Shaping a minibinder for a Clp R domain-containing protein

How does a small protein grip a surface that is greasy in one place and charged right beside it? This site on a Clp R domain-containing protein from Actinomycetes sets a helix rich in alanine and leucine among loops bearing arginine, aspartate and proline. Covering nonpolar groups is generally favorable, but a charge stripped of its water needs a new partner.

Target sequence: MFGLDKSPFAVAVKAAMDEARQRGDRRMGTEHLLLGLLRDPSGPPARALGVDARTARAALASLDRAALRAIGLDPGDTPPGGTRKHPPIPGTALTSGARAVINQAVKATDRKSRDRTGPAALLRALLDQRHPDPAAALIDHLGLDRATVRTRLES

Starting 65-residue minibinder: MTLYEVVLEDPDIPEEFKELIRDAYERKSPEERKFFNESALYGLLKRYNPKIQDRVLEKLREANQ

A model of the two together, with the target as the first chain:
Amino acid sequence: MFGLDKSPFAVAVKAAMDEARQRGDRRMGTEHLLLGLLRDPSGPPARALGVDARTARAALASLDRAALRAIGLDPGDTPPGGTRKHPPIPGTALTSGARAVINQAVKATDRKSRDRTGPAALLRALLDQRHPDPAAALIDHLGLDRATVRTRLES
Amino acid sequence: MTLYEVVLEDPDIPEEFKELIRDAYERKSPEERKFFNESALYGLLKRYNPKIQDRVLEKLREANQ
Repeated sequence: MFGLDKSPFAVAVKAAMDEARQRGDRRMGTEHLLLGLLRDPSGPPARALGVDARTARAALASLDRAALRAIGLDPGDTPPGGTRKHPPIPGTALTSGARAVINQAVKATDRKSRDRTGPAALLRALLDQRHPDPAAALIDHLGLDRATVRTRLES
Repeated sequence: MTLYEVVLEDPDIPEEFKELIRDAYERKSPEERKFFNESALYGLLKRYNPKIQDRVLEKLREANQ
């Protein structure tokens, strides 16, 4: 088991859990997996996406505000949930979508190469998600073209 | 089937919430409804009850296979 906690795959998932905690979200979802991948700007997923983590976080916060506006609520100057204490995320606090994306990425890699190729496989699984899905919404809100991102990821 | 339709048909979601969603949805243009179904309603369900959100999305995913 030594050394596996430093793998790029495990680092990306841990980063996603931290993004959920920092937002005050009660579960880690596909939107957080996308943010977690962007925490490694030199990794294949971040290079393929072509946006930085700060931009993606702002886009996600903008989606939060747009949801409230859609039912006639004024979200105010401070993003909702941005100032709350961060509860610990239990080990079973993944959305079904996040669990499915992780499982798809694991199945798309073999055991010996998963640590090296897992982050790219995670992004491929995220790109396969269709609306309504929070990663899909975030990708669209960022103005990203899925075919272009896939091509960059394969190069 | 849309997320809006699944939410309105769900027996465990309070009628008060459904009325709020219906009122907002009926005022929207087709393009605004597309955004509502793809993103906004997802975010509202997350704020309301993440467990119900997860169930509703799974139900929608199955319906649209």

All structures here, and all judgments of stronger, weaker or unchanged binding, are computed rather than measured. Each variant is made from the best binder so far, the incumbent, and compared with it.

1. What does L60Y do, where binder Leu60 in helix 5 rests against target Pro132? It is predicted to strengthen binding, and the variant becomes the incumbent. The tyrosine keeps the contact, and the backbone of binder Pro50 gains a hydrogen bond to target Arg27. Aromatic rings often stack well on proline, which may explain the gain.

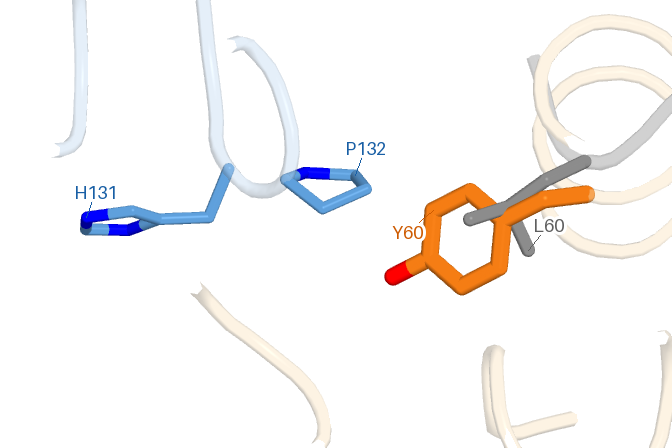
L60Y, with the old side chain in gray, the new one in orange, and target His131 and Pro132 in blue. The close-ups each come from a single predicted structure, whose polar contacts are dashed; a bond that most other predictions lack is treated as absent in the text.

2. Binder Glu38 in helix 3 lies against target His131, so what follows from shortening it with E38S? The variant ranks far worse. It cannot be placed reliably on the target, leaving no new contacts to read. Serine gives up both reach and negative charge, and either could matter beside a histidine.

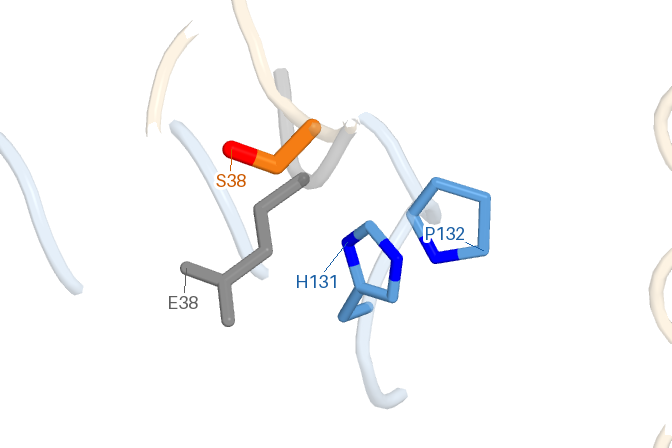
E38S beside target His131 and Pro132.

3. How does A40V+R47L fare, given that binder Ala40 and Arg47 in helix 4 touch target Ala67 and Leu68, respectively? The predicted loss is large, and no dependable binding arrangement emerges. Branched valine may crowd a spot that fits alanine, although the two mutations cannot be judged separately.

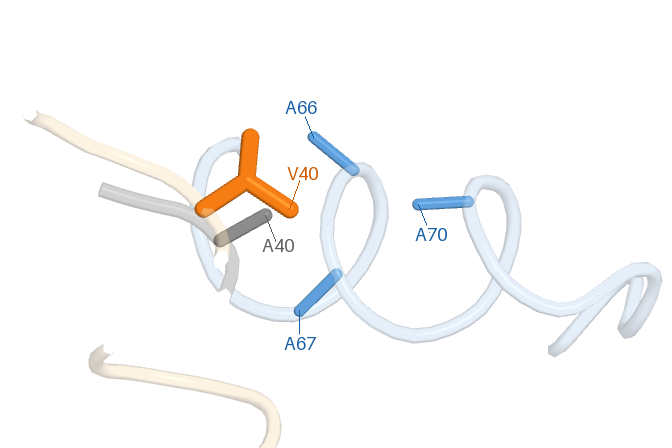
A40V beside target Ala66, Ala67 and Ala70.

4. What happens when F36R+Y42E replaces two binder aromatics, Phe36 on target Ala70 and Ile71 and Tyr42 on target Pro134? The pair is predicted to be highly deleterious, and the binder's placement becomes uncertain. Each mutation puts a charge against nonpolar surface, a likely cost, though either could be mainly responsible.

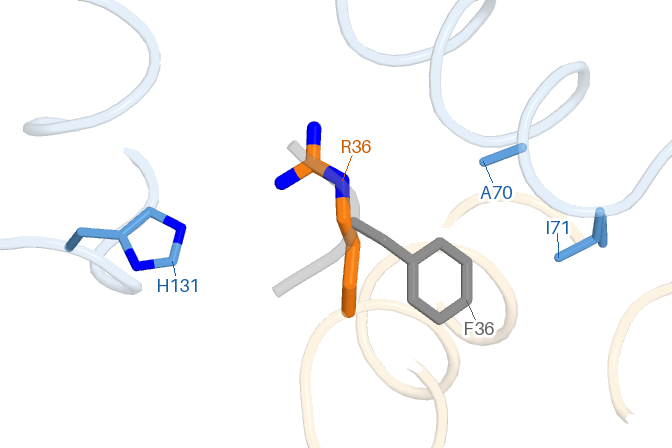
F36R near target Ala70, Ile71 and His131.

5. With binder Arg47 touching target Leu68, and binder Pro50 in helix 5 against target Arg26 and Arg27, what does R47F+P50D bring? It ranks better, and both mutations carry forward. The aspartate forms salt bridges with both arginines, while the phenylalanine only grazes target Arg26. Binder Gln53 and Arg61 gain hydrogen bonds to target Arg27 and Gln129, respectively. A less positive binder may suit this arginine-rich loop, but neither mutation can claim the credit alone.

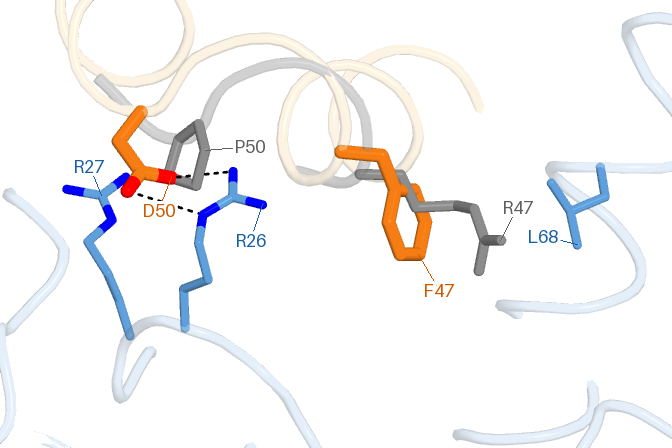
P50D and R47F with target Arg26, Arg27 and Leu68.

6. Binder Leu44 in helix 4 nestles among target Ala67, Leu68 and Ile71, while binder Asp54 pairs with target Arg27 and hydrogen-bonds to target Ser96. What comes of L44E+D54E? It is predicted to weaken binding greatly. Of those partners, binder Glu44 keeps only Ile71, and binder Glu54 keeps the Ser96 bonds but loses the salt bridge. A charge in the nonpolar patch is a plausible cause, though lengthening the other acid may contribute.

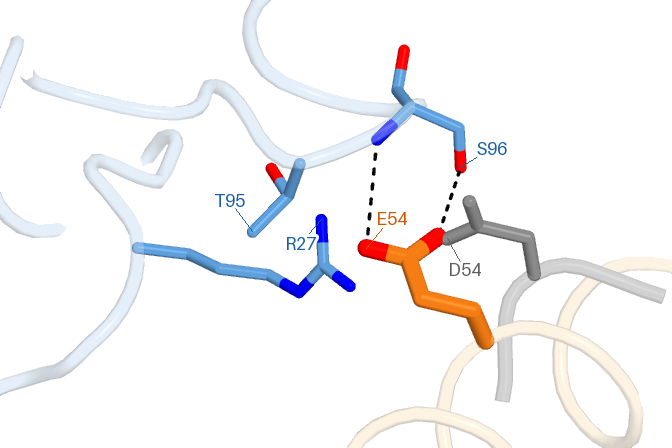
D54E with target Arg27, Thr95 and Ser96.

7. What about E38M, now that binder Glu38 both touches target His131 and hydrogen-bonds to it through the binder backbone? The mutation is predicted to be very harmful, and no trustworthy complex results. Methionine has roughly the reach of glutamate, which suggests that length alone is not enough and that the acidic group matters.

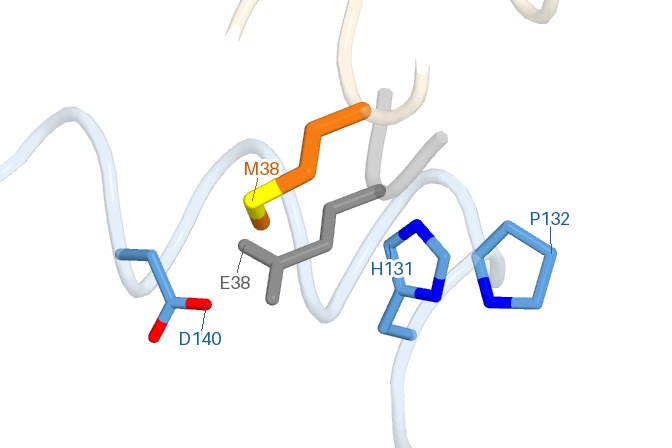
E38M near target His131, Pro132 and Asp140.

8. How does the interface respond when A40F enlarges binder Ala40, which sits on target Ala67? The variant ranks far worse. The ring spreads over target Ala66, Ala67 and Ala70, but binder Phe35 loses its hold on target Leu63 and Ala66. The helices probably meet too closely here to take extra bulk without shifting.

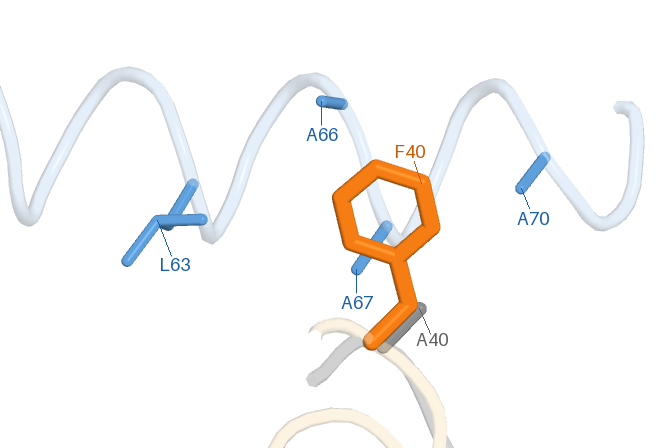
A40F among target Leu63, Ala66, Ala67 and Ala70.

9. Binder Glu38 contacts target His131, and binder Lys46 in helix 4 forms salt bridges with target Asp25 and Asp64. What if E38G+K46Y removes both charges? A large loss is predicted, with no reliable placement of the binder. Losing the glutamate could be enough, given the earlier single mutations, so the effect of the tyrosine remains unknown.

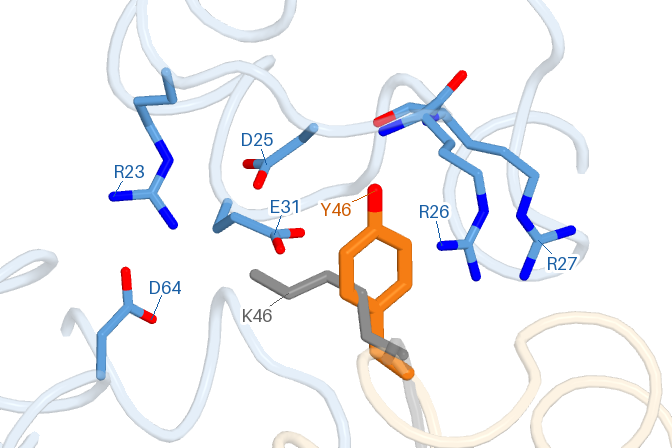
K46Y, laid onto the earlier design's pose, with target Arg23, Asp25, Glu31 and Asp64.

10. What does L20G+L44M do to two binder leucines, Leu20 in helix 2 on target Ile71 and Leu44 on target Ala67, Leu68 and Ile71? Binding is predicted to weaken sharply. The glycine makes no lasting contact, the methionine reaches only Ile71, and binder Asp54 loses its hydrogen bonds to target Ser96. Thinner nonpolar packing is a likely reason, and glycine may also loosen its helix.

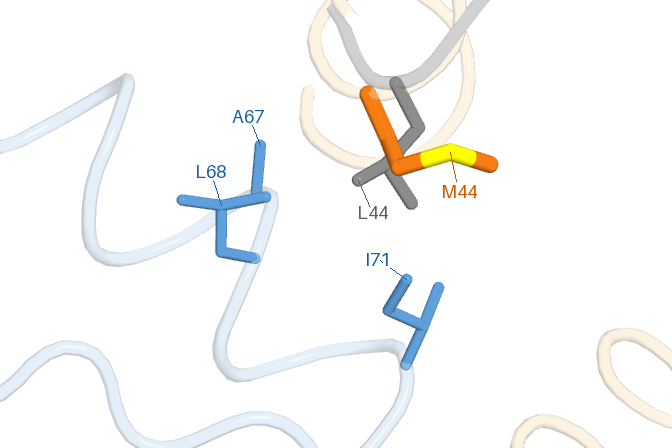
L44M with target Ala67, Leu68 and Ile71.

11. Where does N37Q+D50L land, when binder Asn37 in helix 3 only brushes target Pro132 and binder Asp50 pairs with target Arg26 and Arg27? It ranks far worse, and the complex is too uncertain to interpret. Leucine may sit poorly against the charged loop, but the glutamine cannot be ruled out.

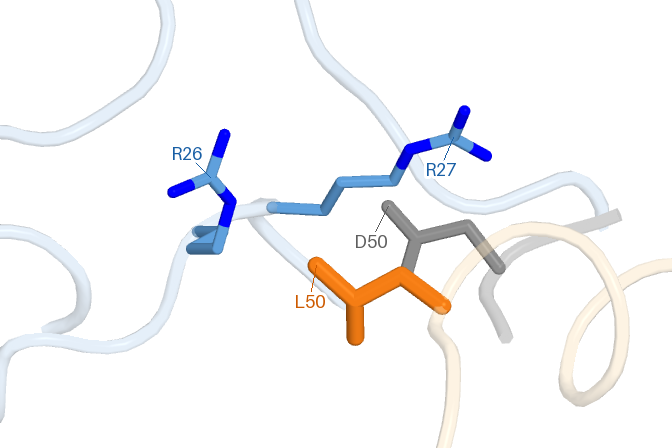
D50L beside target Arg26 and Arg27.

12. Binder Gly43 in helix 4 has no stable contact, and binder Asn49, in a loop, merely skims target Arg26. What is the effect of G43R+N49P? The pair is predicted to be beneficial and joins the incumbent. The arginine lies along target Leu63, Asp64 and Ala67 and forms a salt bridge with that aspartate, despite target Arg23 nearby. The proline adds no contact, but binder Pro14, Glu16 and Phe17 now meet the target loop from Pro79 to Gly81. Filling a gap and stiffening the binder's loop could both contribute.

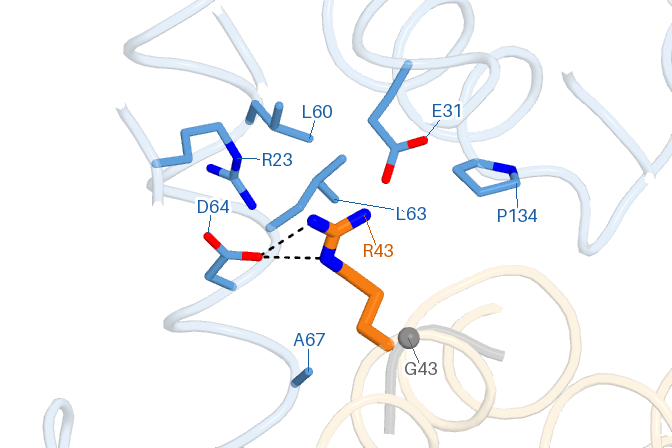
G43R with target Arg23, Leu63, Asp64 and Ala67.

13. How much changes with S39A+D50P, where binder Ser39 in a loop grazes target Leu63 and Ala137, and binder Asp50 bridges target Arg26 and Arg27? The pair is predicted to be neutral, so the incumbent stays. The alanine is as peripheral as the serine, and the proline rests on both arginines without salt bridges. Those bridges appear dispensable here, though new ones from binder Arg43 and Lys46 to target Glu31 and Asp25 may compensate.

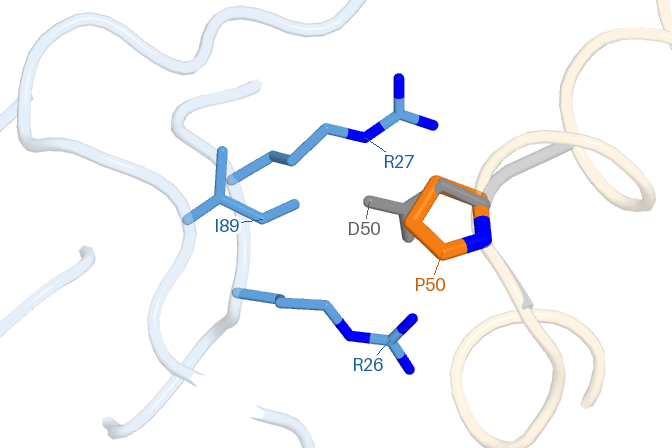
D50P with target Arg26, Arg27 and Ile89.

14. What does F35R mean for helix 3, where binder Phe35 covers target Leu63 and Ala66? It is predicted to be harmless, but is not carried forward. The arginine finds no consistent partner, while binder Glu38 regains its backbone hydrogen bond to target His131. This ring's packing apparently is not essential.

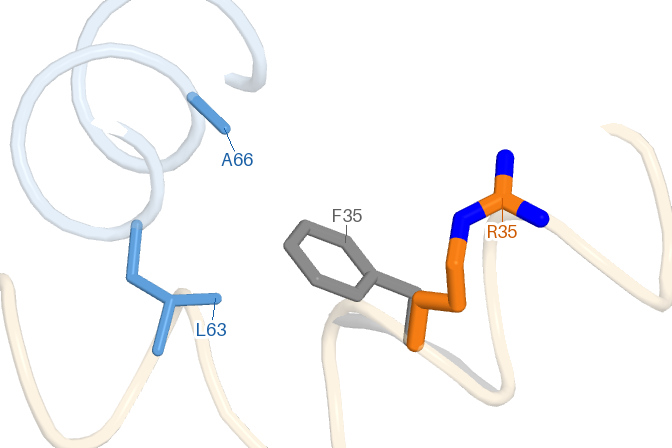
F35R beside target Leu63 and Ala66.

15. Binder Lys28, in a loop, touches target Ala70 and hydrogen-bonds to its backbone, while binder Glu38 lies on target His131. How does K28Q+E38D compare? It ranks about level with the incumbent, which stays. Glutamine preserves the hydrogen bond, and aspartate preserves the histidine contact. Set beside serine and methionine, this suggests that position 38 needs an acid more than a particular length.

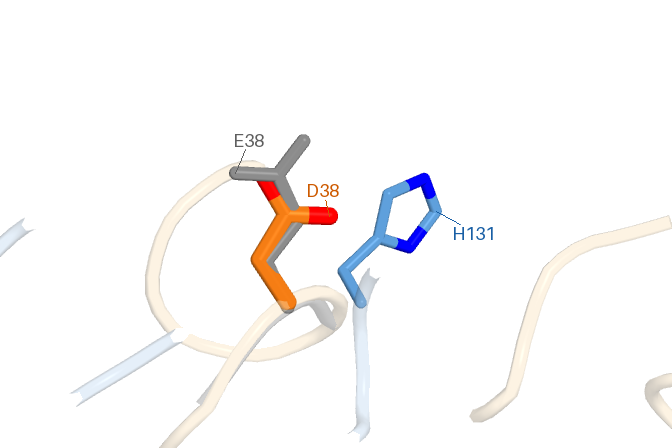
E38D beside target His131.

16. What results from L3F+R43N, with binder Leu3 in helix 1 on target Pro132, and binder Arg43 on target Leu63, Asp64 and Ala67? Predicted binding is essentially unchanged, and neither mutation is kept. The phenylalanine still meets the proline, while the asparagine touches Ala67 and hydrogen-bonds to Asp64. A neutral polar group therefore seems able to stand in for the salt bridge.

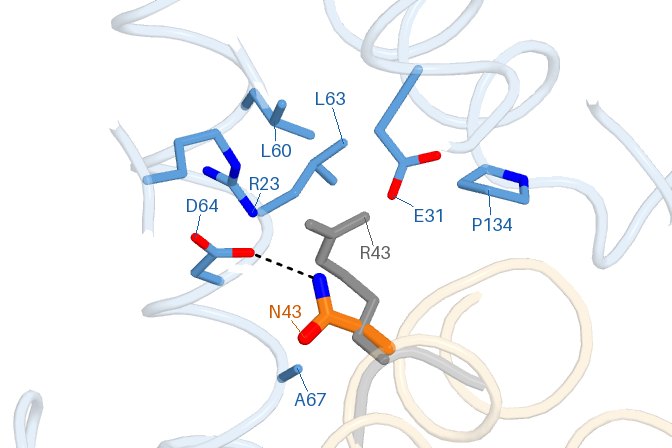
R43N with target Arg23, Leu63, Asp64 and Ala67.

17. Binder Glu38 rests on target His131, and binder Lys46 now pairs with target Glu31, so how does E38L+K46W do? It is predicted to be strongly deleterious, leaving no credible binding geometry. As with every variant lacking an acid at position 38, the loss is large, so it says little about tryptophan itself.

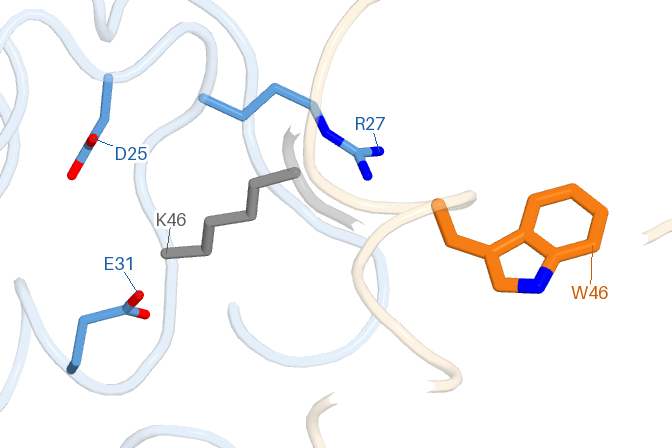
K46W, laid onto the earlier design's pose, with target Asp25, Arg27 and Glu31.

18. Does side-chain shape matter in I21L, where binder Ile21 in helix 2 leans on target Ile71? Neither gain nor loss is predicted, and the incumbent remains. The leucine makes only glancing contact, while binder Phe17 picks up target Pro80. Several other binder residues already cover Ile71, which probably cushions the change.

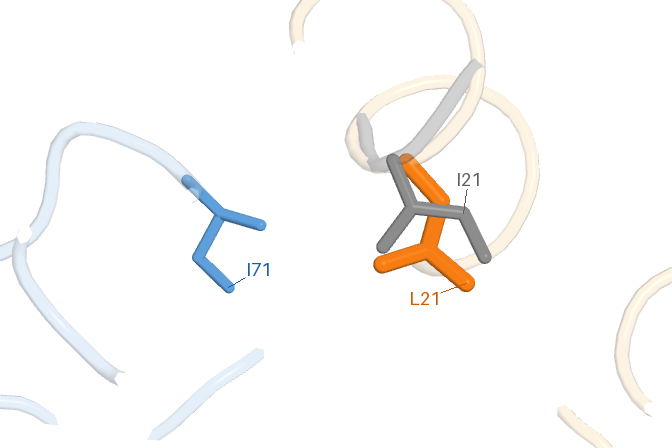
I21L beside target Ile71.

The best design overall is variant 12, which carries L60Y+R47F+P50D+G43R+N49P. It ranks far better than the start, and its interface is predicted with confidence.

Final sequence: MTLYEVVLEDPDIPEEFKELIRDAYERKSPEERKFFNESALYRLLKFYPDKIQDRVLEKYREANQ

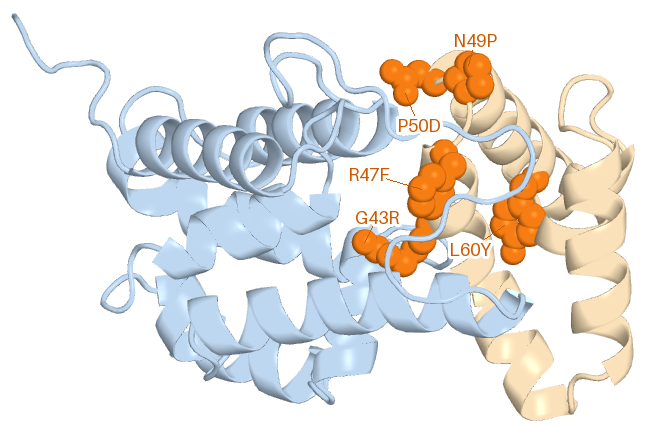
The whole final complex, with the target in pale blue, the binder in pale orange and side chains that differ from the start as orange spheres.

What, then, does this target want? The predictions favor nonpolar cover for target Ala67, Leu68, Ala70 and Ile71, supplied by binder Leu20, Phe36 and Leu44 around a small Ala40. Of these, only the alanine is tested alone. They also favor glutamate or aspartate at binder position 38, beside target His131, and tyrosine over leucine at position 60, against target Pro132.

On evidence from paired mutations, they favor Phe47 with Asp50 in the binder, although proline also serves at 50. Likewise, they favor Pro49 with a side chain at 43 that can bond to target Asp64 while touching target Ala67. Binder Tyr42, Lys46 and Asp54 are prudent to keep, though their individual worth is unresolved, whereas positions 3, 21, 28, 35 and 39 accept the substitutions tried.

The predictions argue against bulk at position 40, loss of the acid at 38, and charged or stripped-down side chains at the center of the nonpolar patch.